# An antibody Fv against the tryptophan strand of a Treponema nuclease domain

A lone tryptophan marks this site on a PD-(D/E)XK nuclease domain-containing protein from Treponema. It lies on a strand near the C-terminus, beside a hydrophobic patch with a polar rim. All structures and binding effects below came from computer prediction, with nothing measured.

Target: ETSSFGRADCVLLNGNNVFIFEFKRDKSADEALQQIDEAKYAEQYKSSGKRIVKIGASFSTKERNLAEWKIVEE

Starting Fv: VH: EVQLVESGGGLVKPGGSLKLSCTASGFTIDEYVVSWVRQTPEKRLEWVAFILGHIDLTYYPDTVKGRFTISRDNAENTLYLQMSSLKSEDTAIYYCARDKSQAFEYWGLGTTLTVSS VL: DIQMTQSPSSLSASLGGRVTITCKASQDLRNYLAWYQHKPGKGPRLLIHYTSKLQPGIPSRFSGSGSGRDYSFSISNLEPEDVATYYCLQYNLKLSFGAGTKLELK

Predicted complex (target, then binder):
């Protein structure tokens, strides 16, 4: 699902929870989280009373695997 | 009240297999990130595996990759750790822990695995 | 992976006293460091996250500080219930625990 300000890589709605995922390649998990915040992917859910969980992750092309992740609950 | 209860530990010979369980109460297991962490006989704490919230995205450190599988059963509100090709260095107390922004806020009491000839 | 060096491995102090435990990382943690208390027969207890943020219900005599690669944890006005092993956890890049510090009272 996409937000009103742009498109997150994945938004999952599960009961009272909103999970917002942003994935990067060869960057940092903080850069992914910053994109979630700057693009305001969570904005449409802020007044809903739902639990908002942001997940930023980065894939390493050199190691060919997930290299970093950060999880932040609002 | 949030609680996590591990079970399934025991004595296993090298090369063997064992499945650990972690039953959650006070929250629904697919709504949080939950991990397995172990404490070795040397009292070191080592992260073993996690599964991300609602999706089945998992990660394993190299020490257990290919031998351990984390999974969950939402109907039973239970997290599992399937362990195979067990080695003596896998001997430990195994805890399940619920994440809060990557700091593990809630832990169980642990279940003990001993791998010995 | 990030290597964590926790010092000291054990210490002994008097009731009412103050102790300090340190963790040094092989690279910058950007303050993504937590401190845990662990007593036998129980699961670890989170005391502090993000270097200095005290968890709800944790007494203010517990404190944390640091930046970069060097982090400290202190307990003031030591009480009998503080007898435990303490661990740092870095969560900047994957997860690594310090080796632990066993605290005993004289």
């Amino acid at each position: 699902e996409t937000s009103s300000f742009g498109r997150a890589d994945c938004v999952l709605l599960n009961g009272n929870n909103v999970f917002i995922f942003e994935f990067k390649r060869d960057k940092s998990a903080d850069e992914a989280l910053q994109q979630i915040d700057e693009a305001k992917y969570a904005e449409q859910y802020k007044s809903s009373g739902k639990r908002i969980v942001k997940i930023g992750a980065s894939f390493s092309t050199k190691e060919r695997n997930l290299a970093e992740w950060k999880i932040v609950e609002e | 009240e949030v609680q996590l209860v591990e079970s399934g530990g025991g004595l296993v010979k090298p090369g063997g297999s064992l499945k650990l369980s972690c039953t959650a109460s006070g929250f629904t297991i697919d709504e949080y990130v939950v991990s397995w962490v172990r404490q070795t006989p040397e009292k070191r704490l080592e992260w073993v595996a996690f599964i991300l919230g609602h999706i089945d995205l998992t990660y394993y450190p190299d020490t257990v990759k290919g031998r351990f599988t984390i999974s969950r059963d939402n109907a039973e509100n239970t997290l599992y750790l399937q362990m195979s090709s067990l080695k003596s260095e896998d001997t430990a107390i195994y805890y399940c822990a619920r994440d809060k922004s990557q700091a593990f806020e809630y832990w169980g009491l642990g279940t003990t695995l001993t791998v010995s000839s | 992976d990030i290597q964590m060096t926790q010092s000291p491995s054990s210490l002994s102090a008097s009731l009412g006293g103050r102790v300090t435990i340190t963790c040094k990382a092989s690279q910058d943690l950007r303050n993504y460091l937590a401190w845990y208390q662990h007593k036998p027969g129980k699961g670890p207890r989170l005391l502090i996250h993000y270097t200095s943020k005290l968890q709800p219900g944790i007494p203010s005599r517990f404190s944390g500080s640091g930046s970069g690669r060097d982090y400290s944890f202190s307990i003031s006005n030591l009480e009998p219930e503080d007898v435990a092993t303490y661990y740092c956890l870095q969560y900047n890049l994957k997860l690594s625990f310090g080796a632990g510090t066993k605290l005993e009272l004289k």

Numbering is sequential along each chain. Antibody residues are labelled VH or VL, and unlabelled residues belong to the target. At the start, VH Trp47, Phe50 and Tyr59 surrounded the tryptophan, Trp69, together with CDR-H3 and CDR-L3. CDR-H2 covered Leu12, Phe19 and Phe21. Each variant was compared with its parent, the best design up to then.

## The polar rim and CDR-H2

VH E31D with VH Q102N left predicted affinity about level. The shorter VH Asp31 hydrogen-bonded to Asn14 as well as Asn17. VH Asn102 kept glutamine's bonds to the Trp69 and Ile71 backbone but lost its packing against those residues, so the two effects may have cancelled.

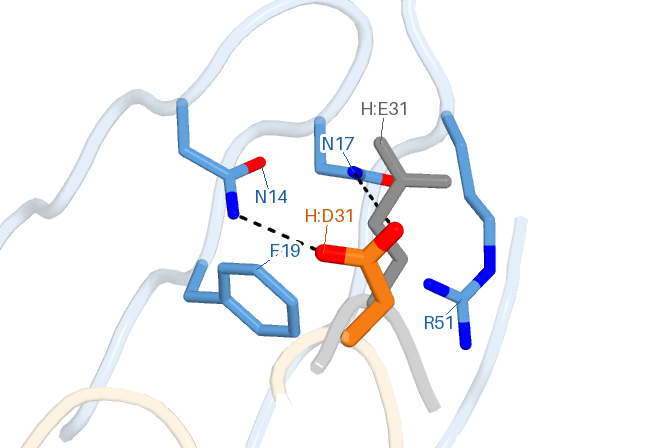
VH E31D near Asn14, Asn17 and Arg51, with the old side chain gray, the new one orange and target residues blue. These views use one predicted model apiece and draw its polar contacts as dashes; the discussion ignores those that don't recur across predictions.

VH H54N plus VL K94R came out ahead in the prediction and became the parent. VH Asn54 gave up histidine's bond to Asn14 but stayed against Phe19. VL Arg94 still lay on Trp69 and added a hydrogen bond to the Ala67 backbone. Arginine's flat, donor-rich tip is a plausible source of the gain, though it was not tested alone.

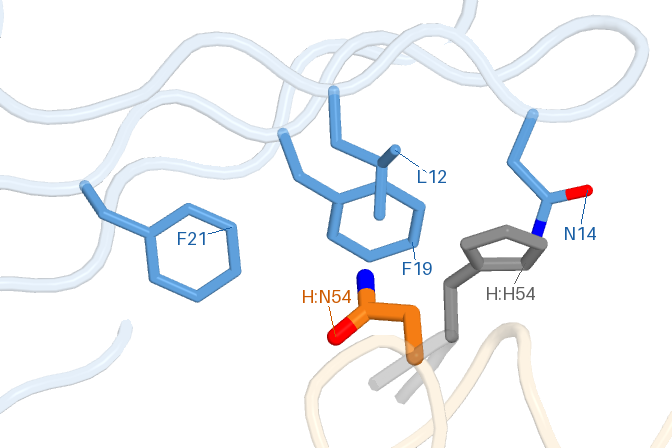
VH H54N beside Asn14 and Phe19.

Pairing VH N54P with VH L57F made no clear difference to the prediction. Proline added Leu12 to the Phe19 contact, and phenylalanine reached Phe23 and Trp69 as well as Leu66. The extra hydrophobic contact brought no evident benefit.

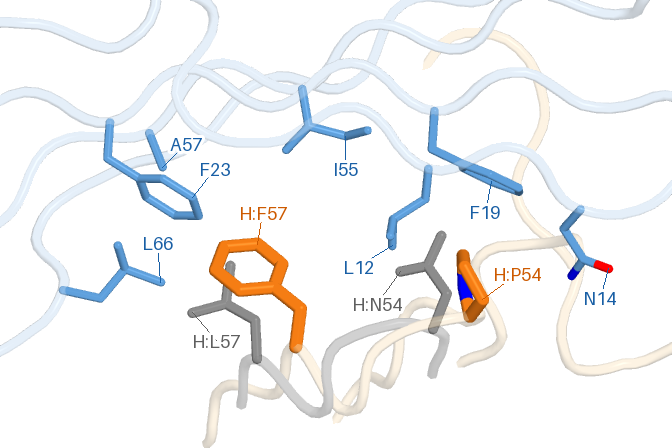
VH L57F and N54P near Leu12, Phe19, Phe23 and Leu66.

Predicted affinity also held steady with VH L57F, VH S101N and VL L95Y, so the parent stayed. The phenylalanine spread over Phe23, Ile55, Ala57 and Leu66, VH Asn101 bonded to the Glu73 backbone, and VL Tyr95 only grazed Trp69.

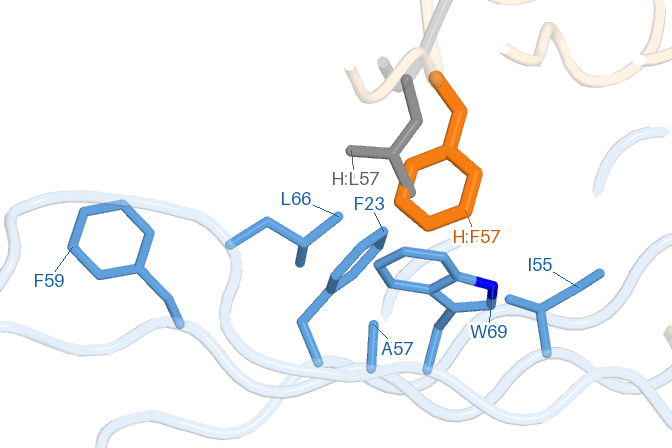
VH L57F among Phe23, Ile55, Ala57 and Leu66.

VH D30S and VH Y59D gave a predicted loss. VH position 30 remained marginal at Asn14. VH Asp59 traded tyrosine's packing against Trp69 for a hydrogen bond, and VL Arg94 lost its hold on Ala67 and Trp69. The indole probably prefers a ring beside it to a carboxylate.

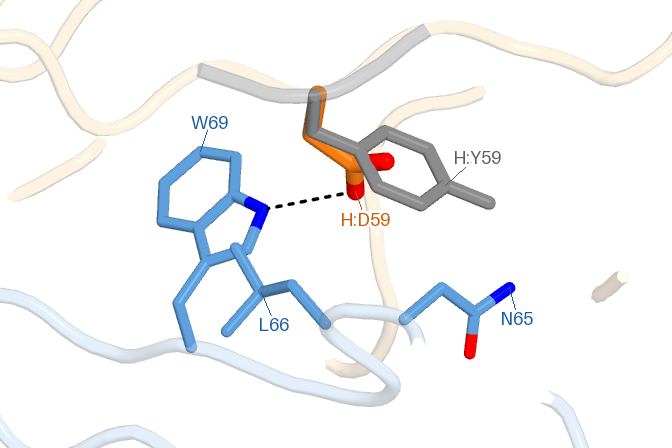
VH Y59D next to Leu66 and Trp69.

## CDR-L3 and the hydrophobic patch

With VH E31D, VL Y91R and VL L93K, predicted affinity rose, and all three were carried forward. VH Asp31 again bonded to both rim asparagines. VL Arg91 brushed Trp69 and Lys70, while VL Lys93 rested against Glu68 as leucine had. VL Arg94 lost a bond to Ala67, but VH Asp99 gained contact with Ile71, VH Lys100 with Glu73 and VL Asn92 with Lys70. Added positive charge may suit this glutamate-bearing stretch.

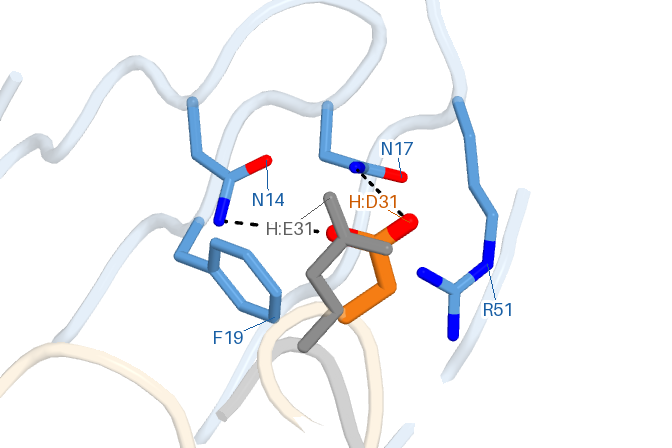
VH E31D with Asn14, Asn17, Phe19 and Arg51.

The variant carrying VH L52M, L57F and Q102T fell behind in the prediction. Methionine kept leucine's contacts with Phe21 and Ile55, and VH position 57 shifted from Phe23 to Leu66. VH Thr102 lost glutamine's contacts with Lys70 and Ile71, perhaps for lack of reach, and VH Lys100 left Glu73.

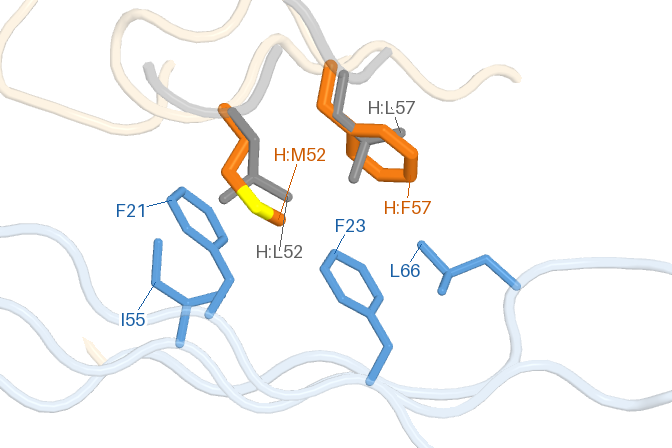
VH L52M and L57F near Phe21, Phe23, Ile55 and Leu66.

Predicted affinity dropped with VH L52I and VL R94S. Isoleucine preserved the contacts with Phe21 and Ile55, which points to the VL mutation. In this parent, VL Arg94 formed a salt bridge with Glu63, bonded to the Leu66 and Ala67 backbone, and lay against Ala67 and Trp69. Serine, short and uncharged, retained only the Trp69 contact.

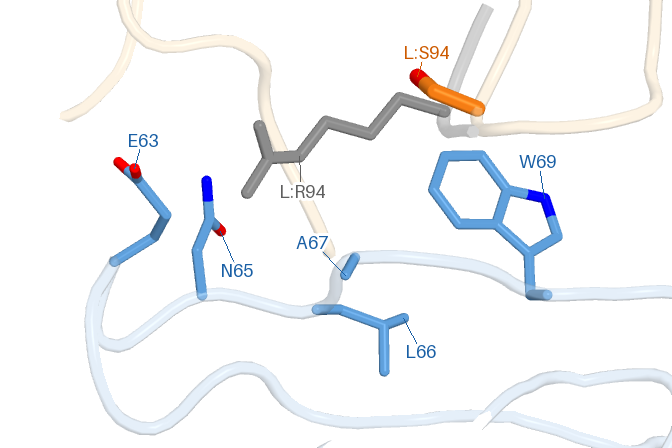
VL R94S facing Glu63, Leu66, Ala67 and Trp69.

VH D30F together with VH D99Y produced a large predicted loss. In the parent, VH Asp30 bonded to Asn14 and VH Asp99 touched Ile71. The variant could not be placed reliably, so its contacts are unknown. Phenylalanine cannot make that bond, and tyrosine may have crowded the strand.

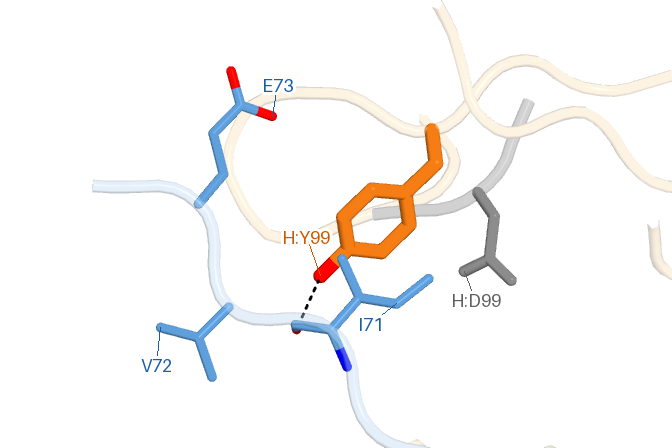
VH D99Y near Ile71, Val72 and Glu73.

For VH L52K with VL R94F, predicted affinity fell sharply, again without a trustworthy complex. The first mutation put a charge where leucine had met Phe21 and Ile55, and the second removed the side chain that paired with Glu63. Either could have been costly.

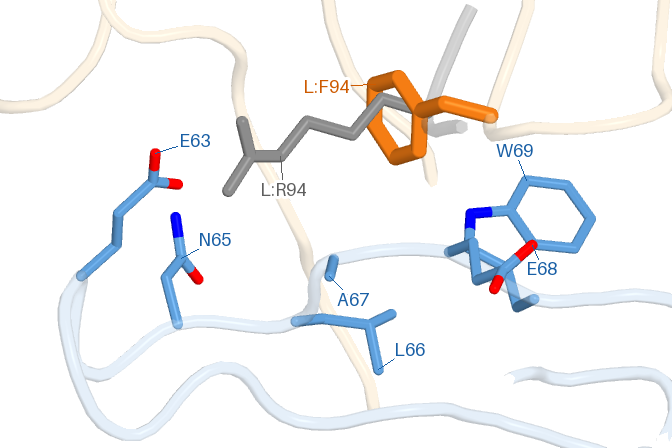
VL R94F beside Glu63, Ala67 and Trp69.

VH I55P, L57I and D99W finished far behind in the prediction. The original residues had covered Leu12 and Phe21, Phe23, and Ile71, respectively. With no dependable model the cause is uncertain, although proline could have distorted CDR-H2 and this was another bulky ring at VH position 99.

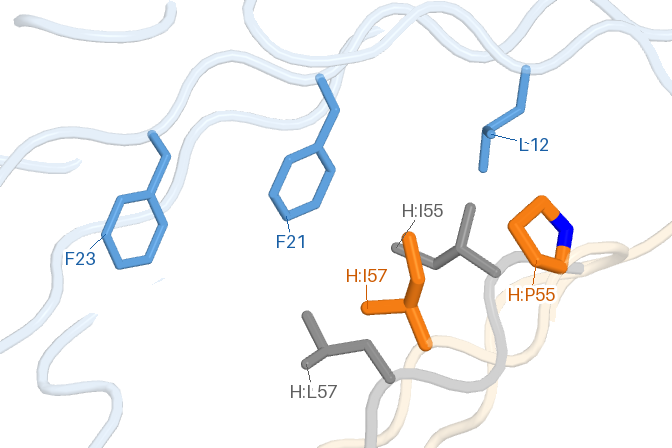
VH I55P and L57I near Leu12, Phe21 and Phe23.

## CDR-H3 and its neighbouring loops

A predicted loss followed VH L52A, K100R and S101R. Alanine still touched Phe21 but no longer reached Ile55. VH Arg100 gained a salt bridge with Glu73, while VH Arg101 stayed peripheral to Ile71. The new ion pair apparently did not make up for thinner hydrophobic packing.

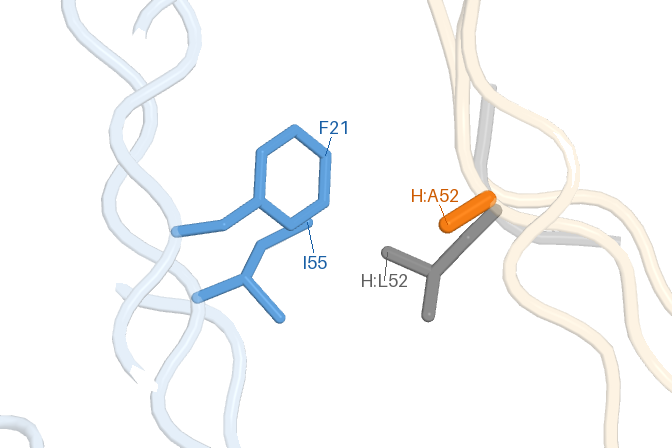
VH L52A against Phe21 and Ile55.

VH N54M, VH Q102E and VL N92K were roughly neutral in the prediction and were not kept. Methionine added Asn14 to its contacts with Leu12 and Phe19. VH Glu102 let go of the strand, and VL Lys92 lost asparagine's bonds to Lys70. New interactions of VL Arg91 with Lys70 and VL Lys93 with Glu63 may have compensated.

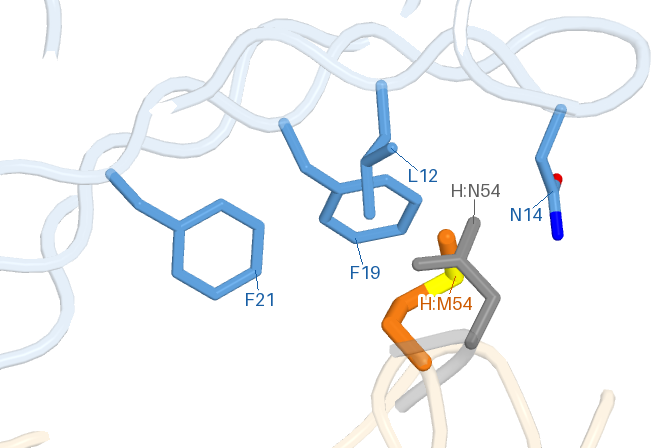
VH N54M near Leu12, Asn14 and Phe19.

Combining VH L57F, D99E and S101N brought a predicted gain and a new parent. Phenylalanine met Leu66 in place of Phe23, while VH Glu99 and Asn101 only skimmed the strand, which explains little. The clearer changes were indirect: VL Arg91 settled against Trp69 and bonded to its backbone, and VL Lys93 formed a salt bridge with Glu63.

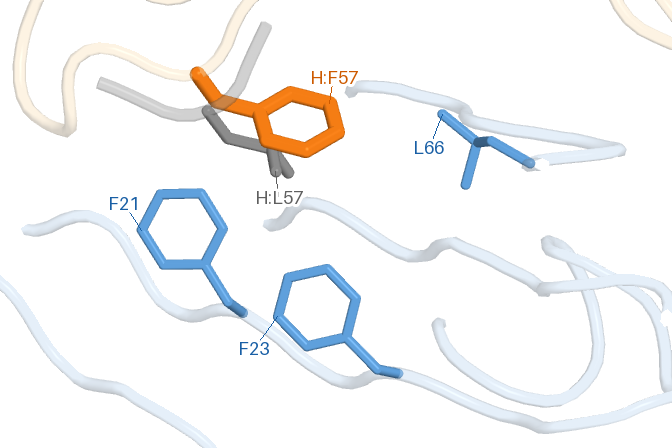
VH L57F near Phe21, Phe23 and Leu66.

VH Q102T with VL R91Y lowered predicted affinity. Threonine kept the bond to the Ile71 backbone but lost the packing against Lys70 and Ile71. Tyrosine exchanged arginine's two interactions with Trp69 for a main-chain bond to Lys70. Both mutations seem to have loosened the grip on this strand.

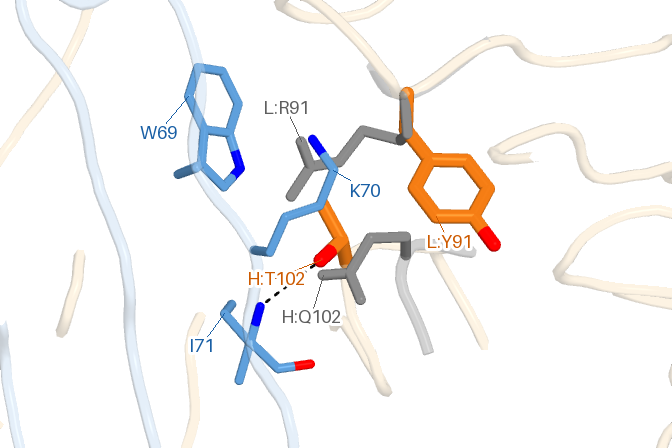
VH Q102T and VL R91Y along Trp69, Lys70 and Ile71.

VH G53P and I55V came out ahead in the prediction and were kept. Where glycine had made no lasting contact, proline nestled against Phe19 and Ile55. Valine held Phe21 but released Leu12, and VH Tyr59 gained a bond to the Leu66 backbone. Proline may have both filled a gap and stiffened the loop.

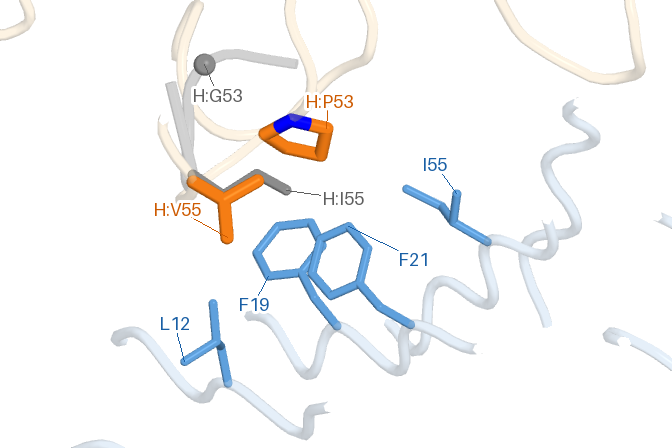
VH I55V and G53P over Leu12, Phe19, Phe21 and Ile55.

## The whole interface

That last variant was the best overall, far ahead of the start in the prediction and with a confidently modelled interface. It carried VH E31D, G53P, H54N, I55V, L57F, D99E and S101N, plus VL Y91R, L93K and K94R.

Final Fv: VH: EVQLVESGGGLVKPGGSLKLSCTASGFTIDDYVVSWVRQTPEKRLEWVAFILPNVDFTYYPDTVKGRFTISRDNAENTLYLQMSSLKSEDTAIYYCAREKNQAFEYWGLGTTLTVSS VL: DIQMTQSPSSLSASLGGRVTITCKASQDLRNYLAWYQHKPGKGPRLLIHYTSKLQPGIPSRFSGSGSGRDYSFSISNLEPEDVATYYCLQRNKRLSFGAGTKLELK

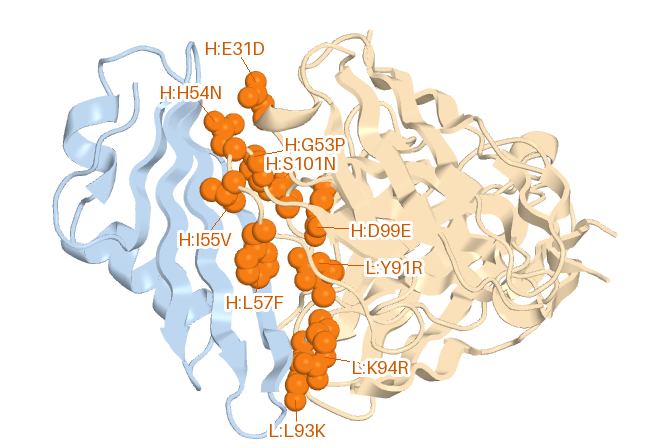
The final complex, with the target pale blue, the binder pale orange and side chains that differ from the start as orange spheres.

Mutations always came in groups, so individual preferences are inferences. The predictions favored enclosing Trp69 with aromatics at VH 47, 50 and 59 and arginines at VL 91 and 94. Long, basic side chains at VL 93 and 94 suited Glu63, while VL Arg30 paired with the target's Asp30 and Glu68. Glutamine at VH 102 supplied both packing and a bond to the Ile71 backbone, although asparagine and glutamate appeared in neutral variants.

Over Phe19, Phe21 and Ile55, the predictions favored compact hydrophobic residues: VH Leu52, Pro53 and Val55. VH Asp31 matched the rim asparagines, VH 54 was tolerant, and VH Phe57 had mixed results depending on its companions.

The mutations to avoid, judging by the variants predicted to lose, were replacing VH Leu52 or VL Arg94, aspartate at VH 59, threonine at VH 102, proline at VH 55 and large aromatics at VH 30 or 99.